The target was a KTSC domain-containing protein from *Sphingopyxis*; the chain shown may be one domain of a longer protein. The binder was a nanobody, a single antibody domain of 115 residues. Each chain is numbered sequentially from its first residue, without an antibody numbering scheme.

Target sequence: MIDHVAYDEAASVLSISFRGTGRYLYHGVPRAIYDGLCAADSLGAYFNAHIKDHFRCERNPARRRFGPGA

Starting nanobody: QVQLQESGGGLVQPGGSLRLSCAASGSVSSIVIMGWYRQPPGKQREWVATINIRGITKYADSVKGRFAISRDNAKNTVYLQMNDLKPEDTAVYYCNAILQYSQSWGQGTQVTVSS

A model of the two together, with the target as the first chain:
């Protein structure tokens, strides 16, 4: 379950916080994917279809801020 | 800009197969992900499958093991091989392409699975 989403357009990094699991950074993510995620009826369904396993992913142990809502 | 043209839809009996094609033209080198969605009669559009530029594929649970998405980079074309078709697969199938700042949709192709 996705708790929070933030996007750093200059770096093309998408930050997703999952309830109970933590925060992950996805690299090389187009802005259009972030926009689609924000507009989706189901964030989890969109994530599985367009983000999961499509982009390099790392867990961010340091909780740094990304733009509005980070 | 990217333009998408679907083809390969039609009427097929349960248990049959169809192969959908989606030819991309325009700024095709900018495409990051391509995929297929479908809209069953009277229902919301739902995701079916995606493929990225590295060839990684993902599928909706309802089609896993029966559908296969693939890409021919030389032709800028993505395919959806649909096997063991069932009446619940009846829908208009849409091709989708995601670029850096935009996305494109095809016009749709009808797939009908009926005896």
């Amino acid at each position: 379950m996705i708790d929070h989403v933030a996007y750093d357009e200059a770096a093309s990094v998408l930050s997703i916080s999952f309830r109970g699991t933590g925060r992950y950074l996805y690299h090389g993510v187009p802005r259009a994917i972030y926009d689609g995620l924000c507009a989706a009826d189901s964030l989890g369904a969109y994530f599985n279809a367009h983000i999961k396993d499509h982009f390099r992913c790392e867990r961010n142990p340091a909780r740094r801020r990304f733009g509005p809502g980070a | 800009q990217v333009q998408l043209q679907e083809s390969g839809g039609g009427l097929v009996q349960p248990g049959g197969s169809l192969r959908l094609s989606c030819a991309a033209s325009g700024s095709v080198s900018s495409i990051v992900i391509m995929g297929w969605y479908r809209q069953p009669p009277g229902k919301q559009r739902e995701w079916v499958a995606t493929i990225n530029i590295r060839g990684i594929t993902k599928y909706a649970d309802s089609v896993k093991g029966r559908f296969a998405i693939s890409r021919d980079n030389a032709k800028n074309t993505v395919y959806l091989q649909m096997n063991d078709l069932k009446p619940e697969d009846t829908a208009v199938y849409y091709c989708n392409a995601i670029l850096q700042y935009s996305q494109s949709w095809g016009q749709g192709t009808q797939v009908t699975v009926s005896s």

Every structure and every verdict on binding below was computed by structure prediction; none was measured in a laboratory.

The modelled site on the target had two neighbouring parts. One was the stretch P30 to I33, where a loop runs into a helix. The other ran from A49 and H50, at the end of a helix, through the loop K52 to F55. The surface was mixed: P30, I33 and F55 are nonpolar, H50 and H54 are polar and aromatic, and K52 and D53 carry opposite charges.

The nanobody met this surface with all three CDR loops. In CDR1, V32 and I33 covered P30, H50, H54 and F55. In CDR2, T50, N52 and R54 hydrogen-bonded around A49 and H54, I56 lay against D53, and K58 formed a salt bridge with D53. In CDR3, I98, Q100 and Y101 faced P30 to I33 and H50. Both chains have an I33, so the owner is stated wherever it matters.

### Mutant 1: I33W

The first mutation was in CDR1. The binder's I33 was in contact with H50, H54 and F55 of the target, and I33W put a much larger aromatic side chain there.

The mutant is predicted to bind more weakly, so the parent sequence stayed as it was. The model did not place W33 reliably, which leaves no new contacts to interpret. The bulk of tryptophan may have been too much for a place that isoleucine had filled.

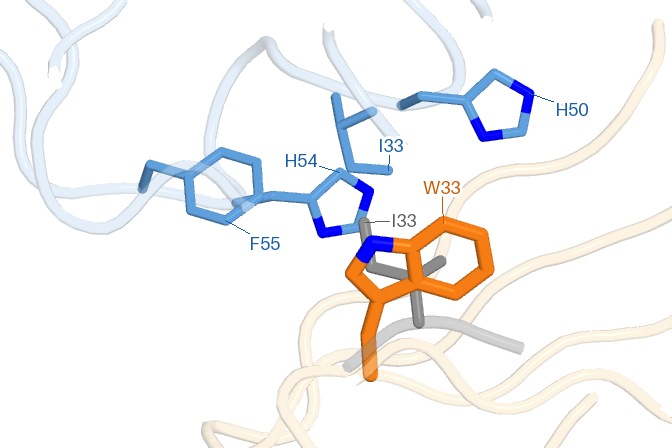
Close-up of I33W, with the old side chain in gray, the new one in orange and target residues I33, H50, H54 and F55 in blue. In every panel, a dashed line is a polar contact in that particular model; the text counts only contacts that most of the models share.

### Mutant 2: Q100L

Q100, in CDR3, lay against P30, while its backbone hydrogen-bonded to the backbone of R31 and A32. Q100L replaced a polar amide with a nonpolar side chain of similar size.

Predicted binding is greatly improved, and L100 entered the parent sequence. L100 touched G28 as well as P30 and kept the backbone bond to R31, though not the one to A32. Elsewhere, K58 gained a side-chain hydrogen bond to the backbone of N48, while Y37 lost its bond to H50. A nonpolar side chain probably suits the surface of G28 and P30 better than an amide does.

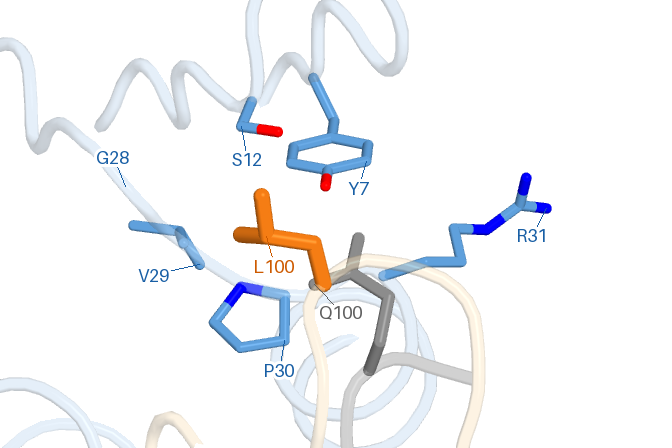
Close-up of Q100L with target residues Y7, S12, G28, V29, P30 and R31.

### Mutant 3: I56V and L99D

This mutant paired a CDR2 mutation with a CDR3 one. I56 rested against D53, and L99 was only marginally in contact with P30. I56V trimmed the first side chain slightly; L99D made the second acidic.

The pair is predicted to bind more weakly than the parent sequence, and neither mutation was kept. V56 still met D53, and D99 was as marginal as L99 had been. The one recorded loss was the contact between the binder's Y101 and E9 of the target. That does not settle the cause, and the two mutations cannot be separated.

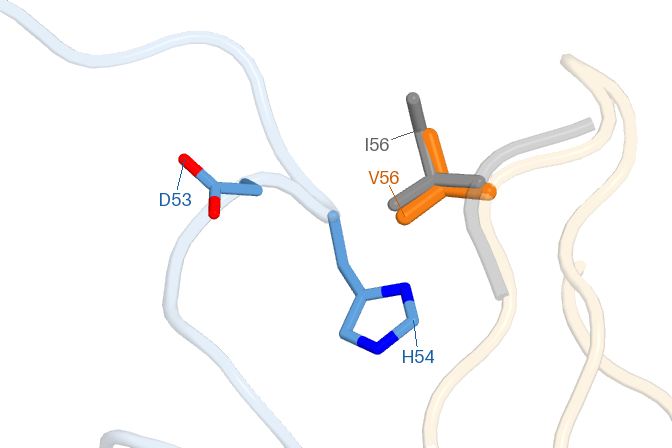
Close-up of I56V with target residues D53 and H54.

### Mutant 4: R54D and I98M

In the parent sequence, R54 of CDR2 no longer had a lasting contact with the target, and I98 of CDR3 touched P30. R54D reversed a charge; I98M exchanged a branched side chain for a longer, more flexible one.

Together they improved predicted binding, and both were carried forward. D54 also made no steady contact. M98 reached P30, A32 and the target's I33, plausibly because its length let it cover more nonpolar surface. T50 gained a hydrogen bond to H54, and the side chain of Y101 gained one to the backbone of A10, while L100 lost its contact with P30. The contacts point towards M98, but no test separated the two.

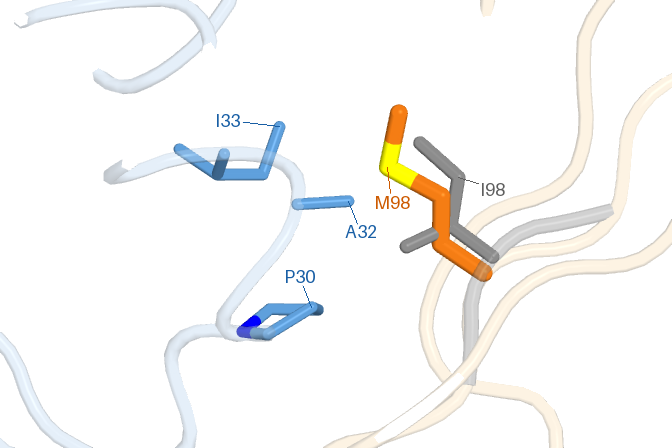
Close-up of I98M with target residues P30, A32 and I33.

### Mutant 5: N52E and L100T

N52, in CDR2, was closely engaged with H54: its side chain hydrogen-bonded to both the backbone and the side chain of that histidine and lay against it. L100 covered G28 and kept its backbone bond to R31. N52E brought in a longer, charged side chain, and L100T a smaller, more polar one.

This mutant is predicted to bind far more weakly, and the parent sequence was unchanged. Neither new side chain could be placed with confidence. Threonine offers less nonpolar surface than leucine, which may have contributed, but the share of each mutation is unknown.

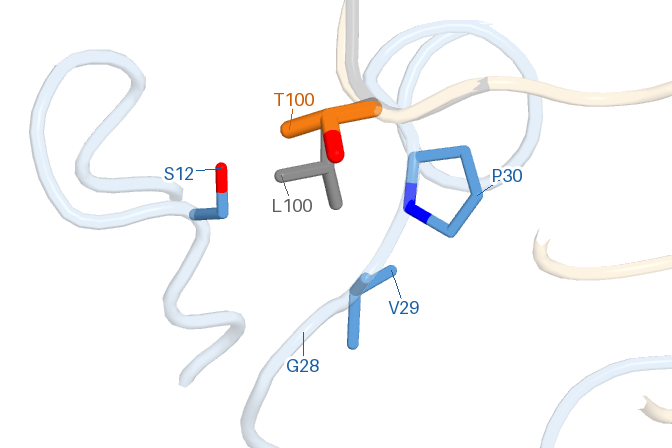
Close-up of L100T, with the mutant laid onto the parent's pose, and target residues S12, G28, V29 and P30.

### Mutant 6: L100Y and Y101V

Both mutations fell in CDR3. L100 lay on G28, with its backbone bonded to R31; Y101 lay against E9 and hydrogen-bonded through its side chain to the backbone of A10. L100Y added an aromatic ring and a hydroxyl, and Y101V removed both.

Predicted binding is reduced, and the parent sequence was kept. Y100 touched S12 and G28 and retained the backbone bond to R31. V101 still met E9 but lost the bond to A10, as expected of a side chain that cannot hydrogen-bond. Whether that loss or the new tyrosine mattered more was not resolved here.

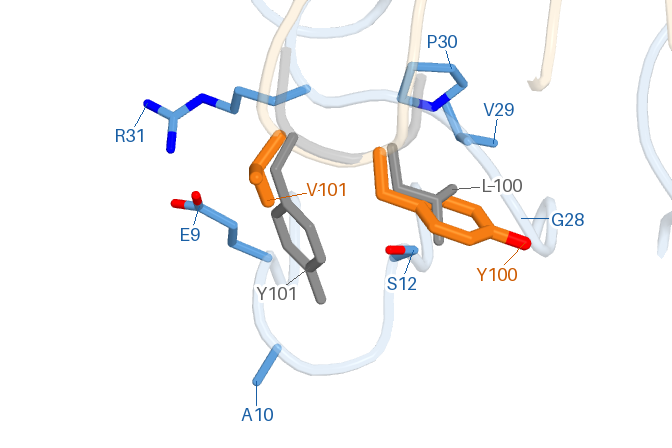
Close-up of L100Y and Y101V with target residues E9, A10, S12, G28, V29, P30 and R31.

### Mutant 7: I33L and I53S

The binder's I33 now touched only F55, and I53 of CDR2 had no steady contact. I33L kept the size and nonpolar character of the side chain but changed its branching. I53S replaced a nonpolar side chain with a small polar one.

The double mutant is predicted to bind more tightly, and both mutations joined the parent sequence. L33 met the target's I33, H54 and F55, while S53 remained without a steady contact. The different shape of leucine may have allowed the broader contact, though the benefit cannot be assigned to it alone.

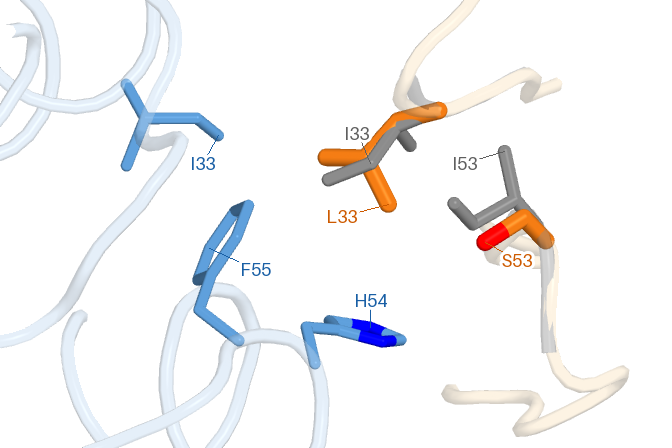
Close-up of I33L and I53S with target residues I33, H54 and F55.

### Mutant 8: L33I and L100Q

This mutant returned two positions to their starting residues. L33 touched the target's I33, H54 and F55; L100 touched S12 and G28 and held the backbone bond to R31.

The result was a large predicted loss of binding, and neither reversal was kept. The model gave no dependable position for either side chain. A polar amide at position 100 may again have suited this surface poorly, but the pair leaves the blame undivided.

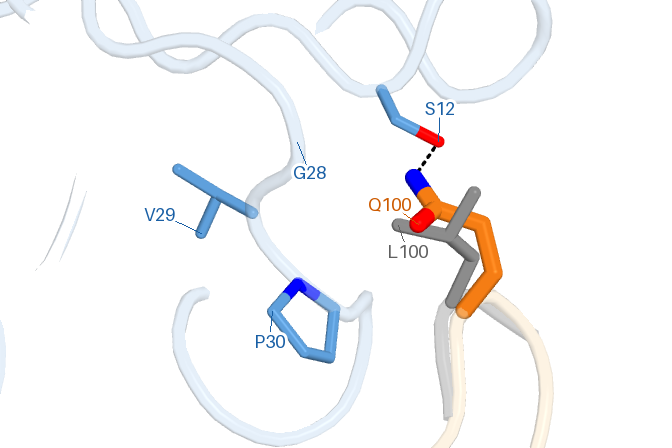
Close-up of L100Q with target residues S12, G28, V29 and P30.

### Mutant 9: L100Q

Here the CDR3 reversal was made alone, against the same L100 contacts with S12, G28 and R31.

It too is predicted to bind far more weakly, so L100 stayed. Q100 hydrogen-bonded to S12, lay against it and kept the backbone bond to R31, but no longer touched G28. L33 lost F55, and the salt bridge from K58 to D53 disappeared. The new polar bond apparently did not make up for the lost nonpolar contact.

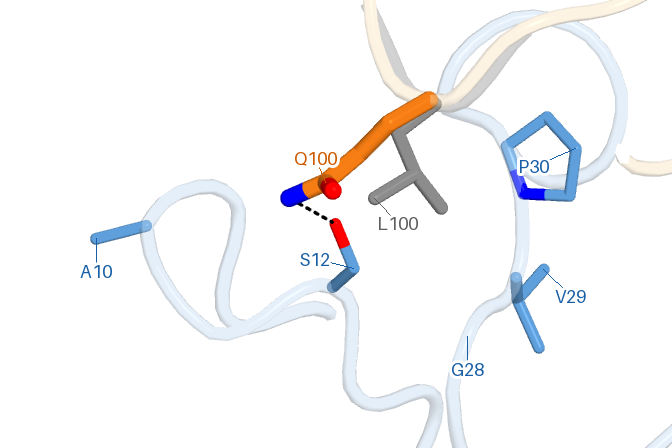
Close-up of L100Q with target residues A10, S12, G28, V29 and P30.

### Mutant 10: L99F

L99 sat beside the busy part of CDR3 but had only slight contact with P30. L99F enlarged it and made it aromatic.

Predicted binding is essentially unchanged, and the parent sequence kept L99. F99 had the same slight contact with P30. A side chain so little involved with the target probably has little influence when one nonpolar group replaces another.

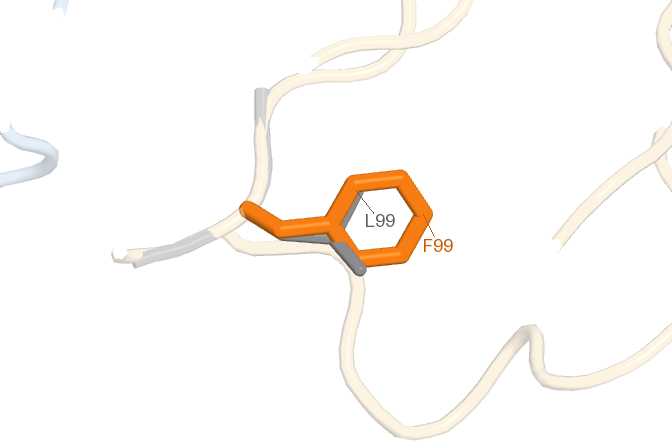
Close-up of L99F, where no target residue is close enough to be drawn.

### Mutant 11: M98I and L100Q

M98 touched P30, A32 and the target's I33, and L100 touched S12 and G28. This mutant restored the starting residue at both positions.

Predicted binding is greatly reduced, and both reversals were dropped. I98 kept only the target's I33. Q100 moved to P30, with backbone bonds to R31 and A32. Y37 regained a hydrogen bond to H50, but L33 lost the target's I33 and F55. The shorter reach of isoleucine may have added to the harm, although glutamine alone had already proved costly in the predictions.

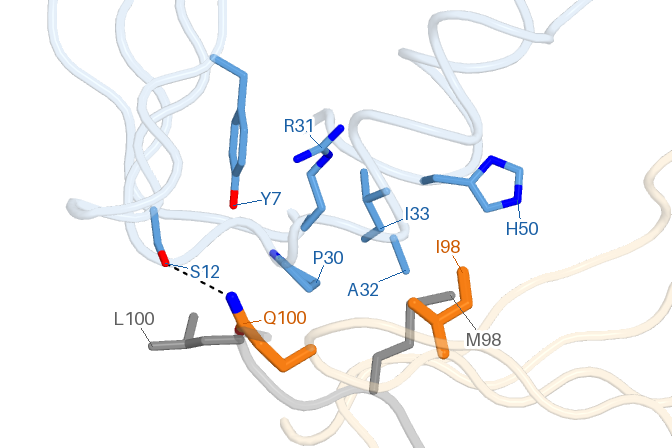
Close-up of M98I and L100Q with target residues Y7, S12, P30, R31, A32, I33 and H50.

### Mutant 12: V32L and N52I

V32, in CDR1, lay on P30, and N52 held H54 through hydrogen bonds to its backbone and side chain. V32L was a modest enlargement; N52I replaced an amide with a purely nonpolar side chain.

The mutant is predicted to bind much more weakly, and the parent sequence stood. Neither residue was placed reliably. Isoleucine cannot form the side-chain hydrogen bonds that N52 made, which is a likely contributor, but V32L was not tested separately.

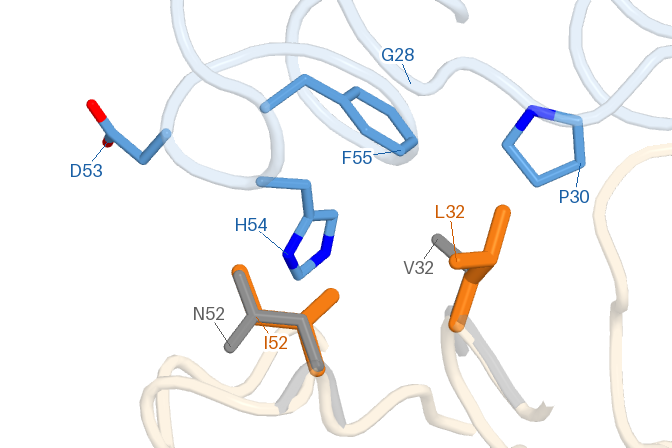
Close-up of V32L and N52I, with the mutant laid onto the parent's pose, and target residues G28, P30, D53, H54 and F55.

### Mutant 13: Y101G

Y101 lay against E9 and hydrogen-bonded through its side chain to the backbone of A10. Y101G removed the side chain altogether.

A large loss of predicted binding followed, and Y101 was retained. G101 had no lasting contact with the target. With no side chain, glycine could replace neither the contact with E9 nor the bond to A10, which probably accounts for much of the loss.

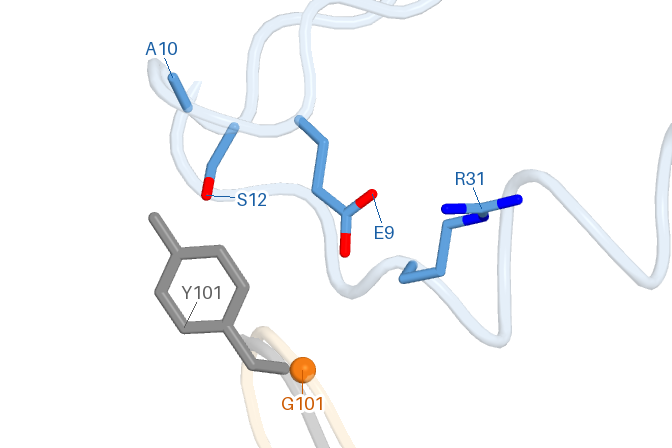
Close-up of Y101G with target residues E9, A10, S12 and R31.

### Mutant 14: L100Y

This time tyrosine was placed at position 100 by itself, where L100 touched S12 and G28 and held its backbone bond to R31.

The mutant is predicted to bind more weakly, and leucine was kept. Y100 reproduced all of those contacts, so they do not explain the result; the only recorded loss was a hydrogen bond between N52 and H54. The larger, partly polar side chain may simply fit less well.

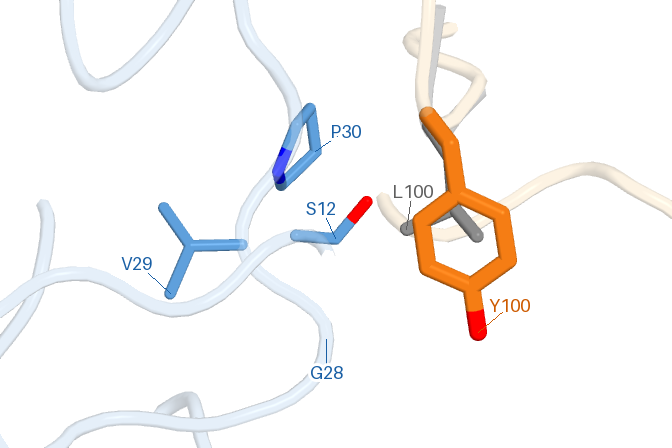
Close-up of L100Y with target residues S12, G28, V29 and P30.

### Mutant 15: T50N and Y101R

T50, in CDR2, was only loosely in contact with H54, while Y101 held E9 and A10. T50N introduced an amide, and Y101R a long, positively charged side chain.

Predicted binding is improved, and both mutations were carried forward. The side chain of N50 hydrogen-bonded to the backbone of A49 and to H50 and H54, and also lay against H54. R101 bonded through its side chain to the backbone of E9, giving up the earlier contacts of Y101. L33 lost F55. The amide seems well matched to these polar neighbours, but the gain belongs to the pair.

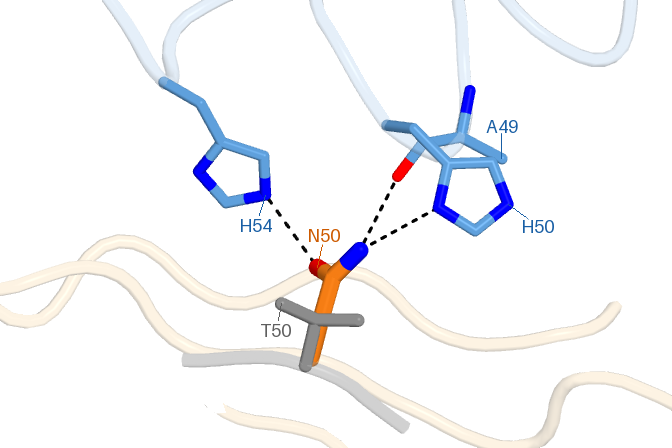
Close-up of T50N with target residues A49, H50 and H54.

### Mutant 16: N50L and I56S

N50 now held A49, H50 and H54, and I56 lay against D53 and H54. N50L removed the amide; I56S left a small polar side chain in place of a larger nonpolar one.

The mutant is predicted to bind far more weakly, and the parent sequence was unchanged. No reliable position emerged for either residue. Leucine cannot make the side-chain hydrogen bonds of N50, a probable part of the loss, but the effect of I56S remains unseparated.

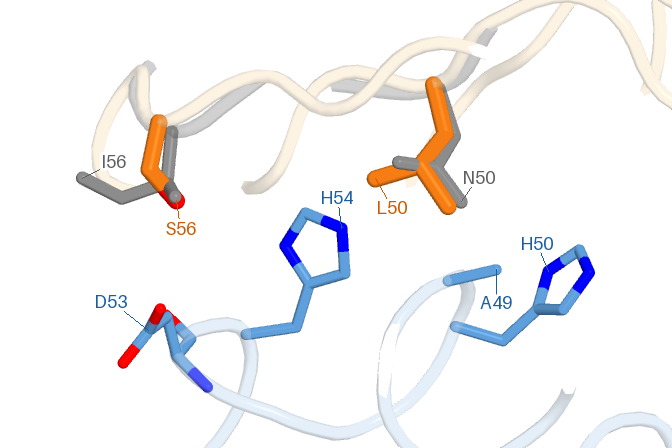
Close-up of N50L and I56S, with the mutant laid onto the parent's pose, and target residues A49, H50, D53 and H54.

### Mutant 17: L33M and L100V

L33 touched H54, and L100 touched G28 with its backbone bonded to R31. L33M gave a longer, more flexible side chain, and L100V a shorter one.

Predicted binding is greatly reduced, and neither mutation was kept. The whole binder shifted on the target. M33 met F55, V100 had only a trace of contact with A32, and the backbone bond to R31 was gone. N50 lost its bond to H50 and its contact with H54. Valine may be too short to fill the place of leucine, but the shift and the pairing make this tentative.

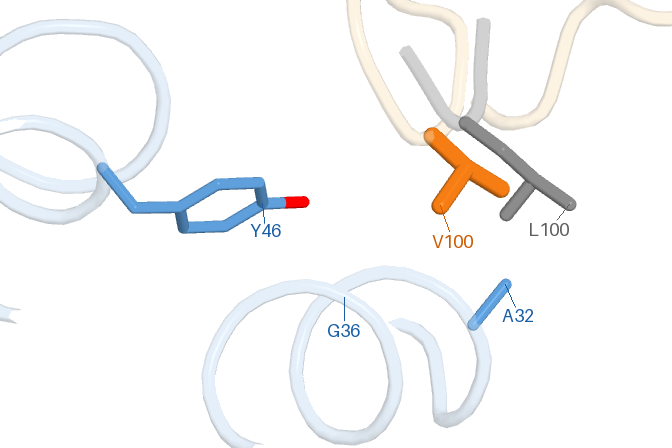
Close-up of L100V, with the old binder laid onto the new pose, and target residues A32, G36 and Y46.

### The final design

The best design was the parent sequence left by T50N and Y101R. It differs from the start by I33L, T50N, I53S, R54D, I98M, Q100L and Y101R, and is predicted to bind far more tightly.

Final nanobody: QVQLQESGGGLVQPGGSLRLSCAASGSVSSIVLMGWYRQPPGKQREWVANINSDGITKYADSVKGRFAISRDNAKNTVYLQMNDLKPEDTAVYYCNAMLLRSQSWGQGTQVTVSS

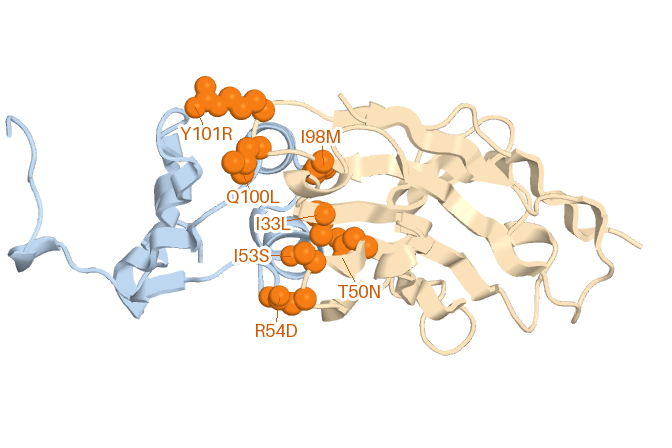
The whole final complex, with the target in pale blue, the binder in pale orange and the side chains that differ from the start as orange spheres.

### What this target wants from a binder

The predictions favor leucine at position 100 most clearly. It lies on G28 while its backbone bonds to R31. Glutamine and tyrosine each weakened predicted binding when tested alone, and threonine and valine appeared only in losing pairs. Nearby, a long, flexible, nonpolar side chain such as M98 is favored over P30, A32 and the target's I33, though its benefit was never isolated.

Around A49, H50 and H54, the predictions favor side chains that can hydrogen-bond, here N50 and N52. Nonpolar replacements at both positions, and glutamate at position 52, came with large losses, always alongside a second mutation. K58 was never varied, but its salt bridge with D53 and its bonds to the backbone of N48 and K52 make it worth keeping.

At position 101, a side chain able to reach E9 or A10 is favored: tyrosine and arginine both served, while glycine was very costly. At position 33, a medium-sized nonpolar side chain is favored, with leucine in the best design and tryptophan predicted to be worse. Position 99 tolerated phenylalanine; aspartate there is doubtful, having been tried only with I56V.

In short, the predictions favor nonpolar side chains towards G28, P30 and I33 of the target and hydrogen-bonding ones towards H50 and H54. They advise against an amide at position 100, excess bulk at position 33 and an empty position 101.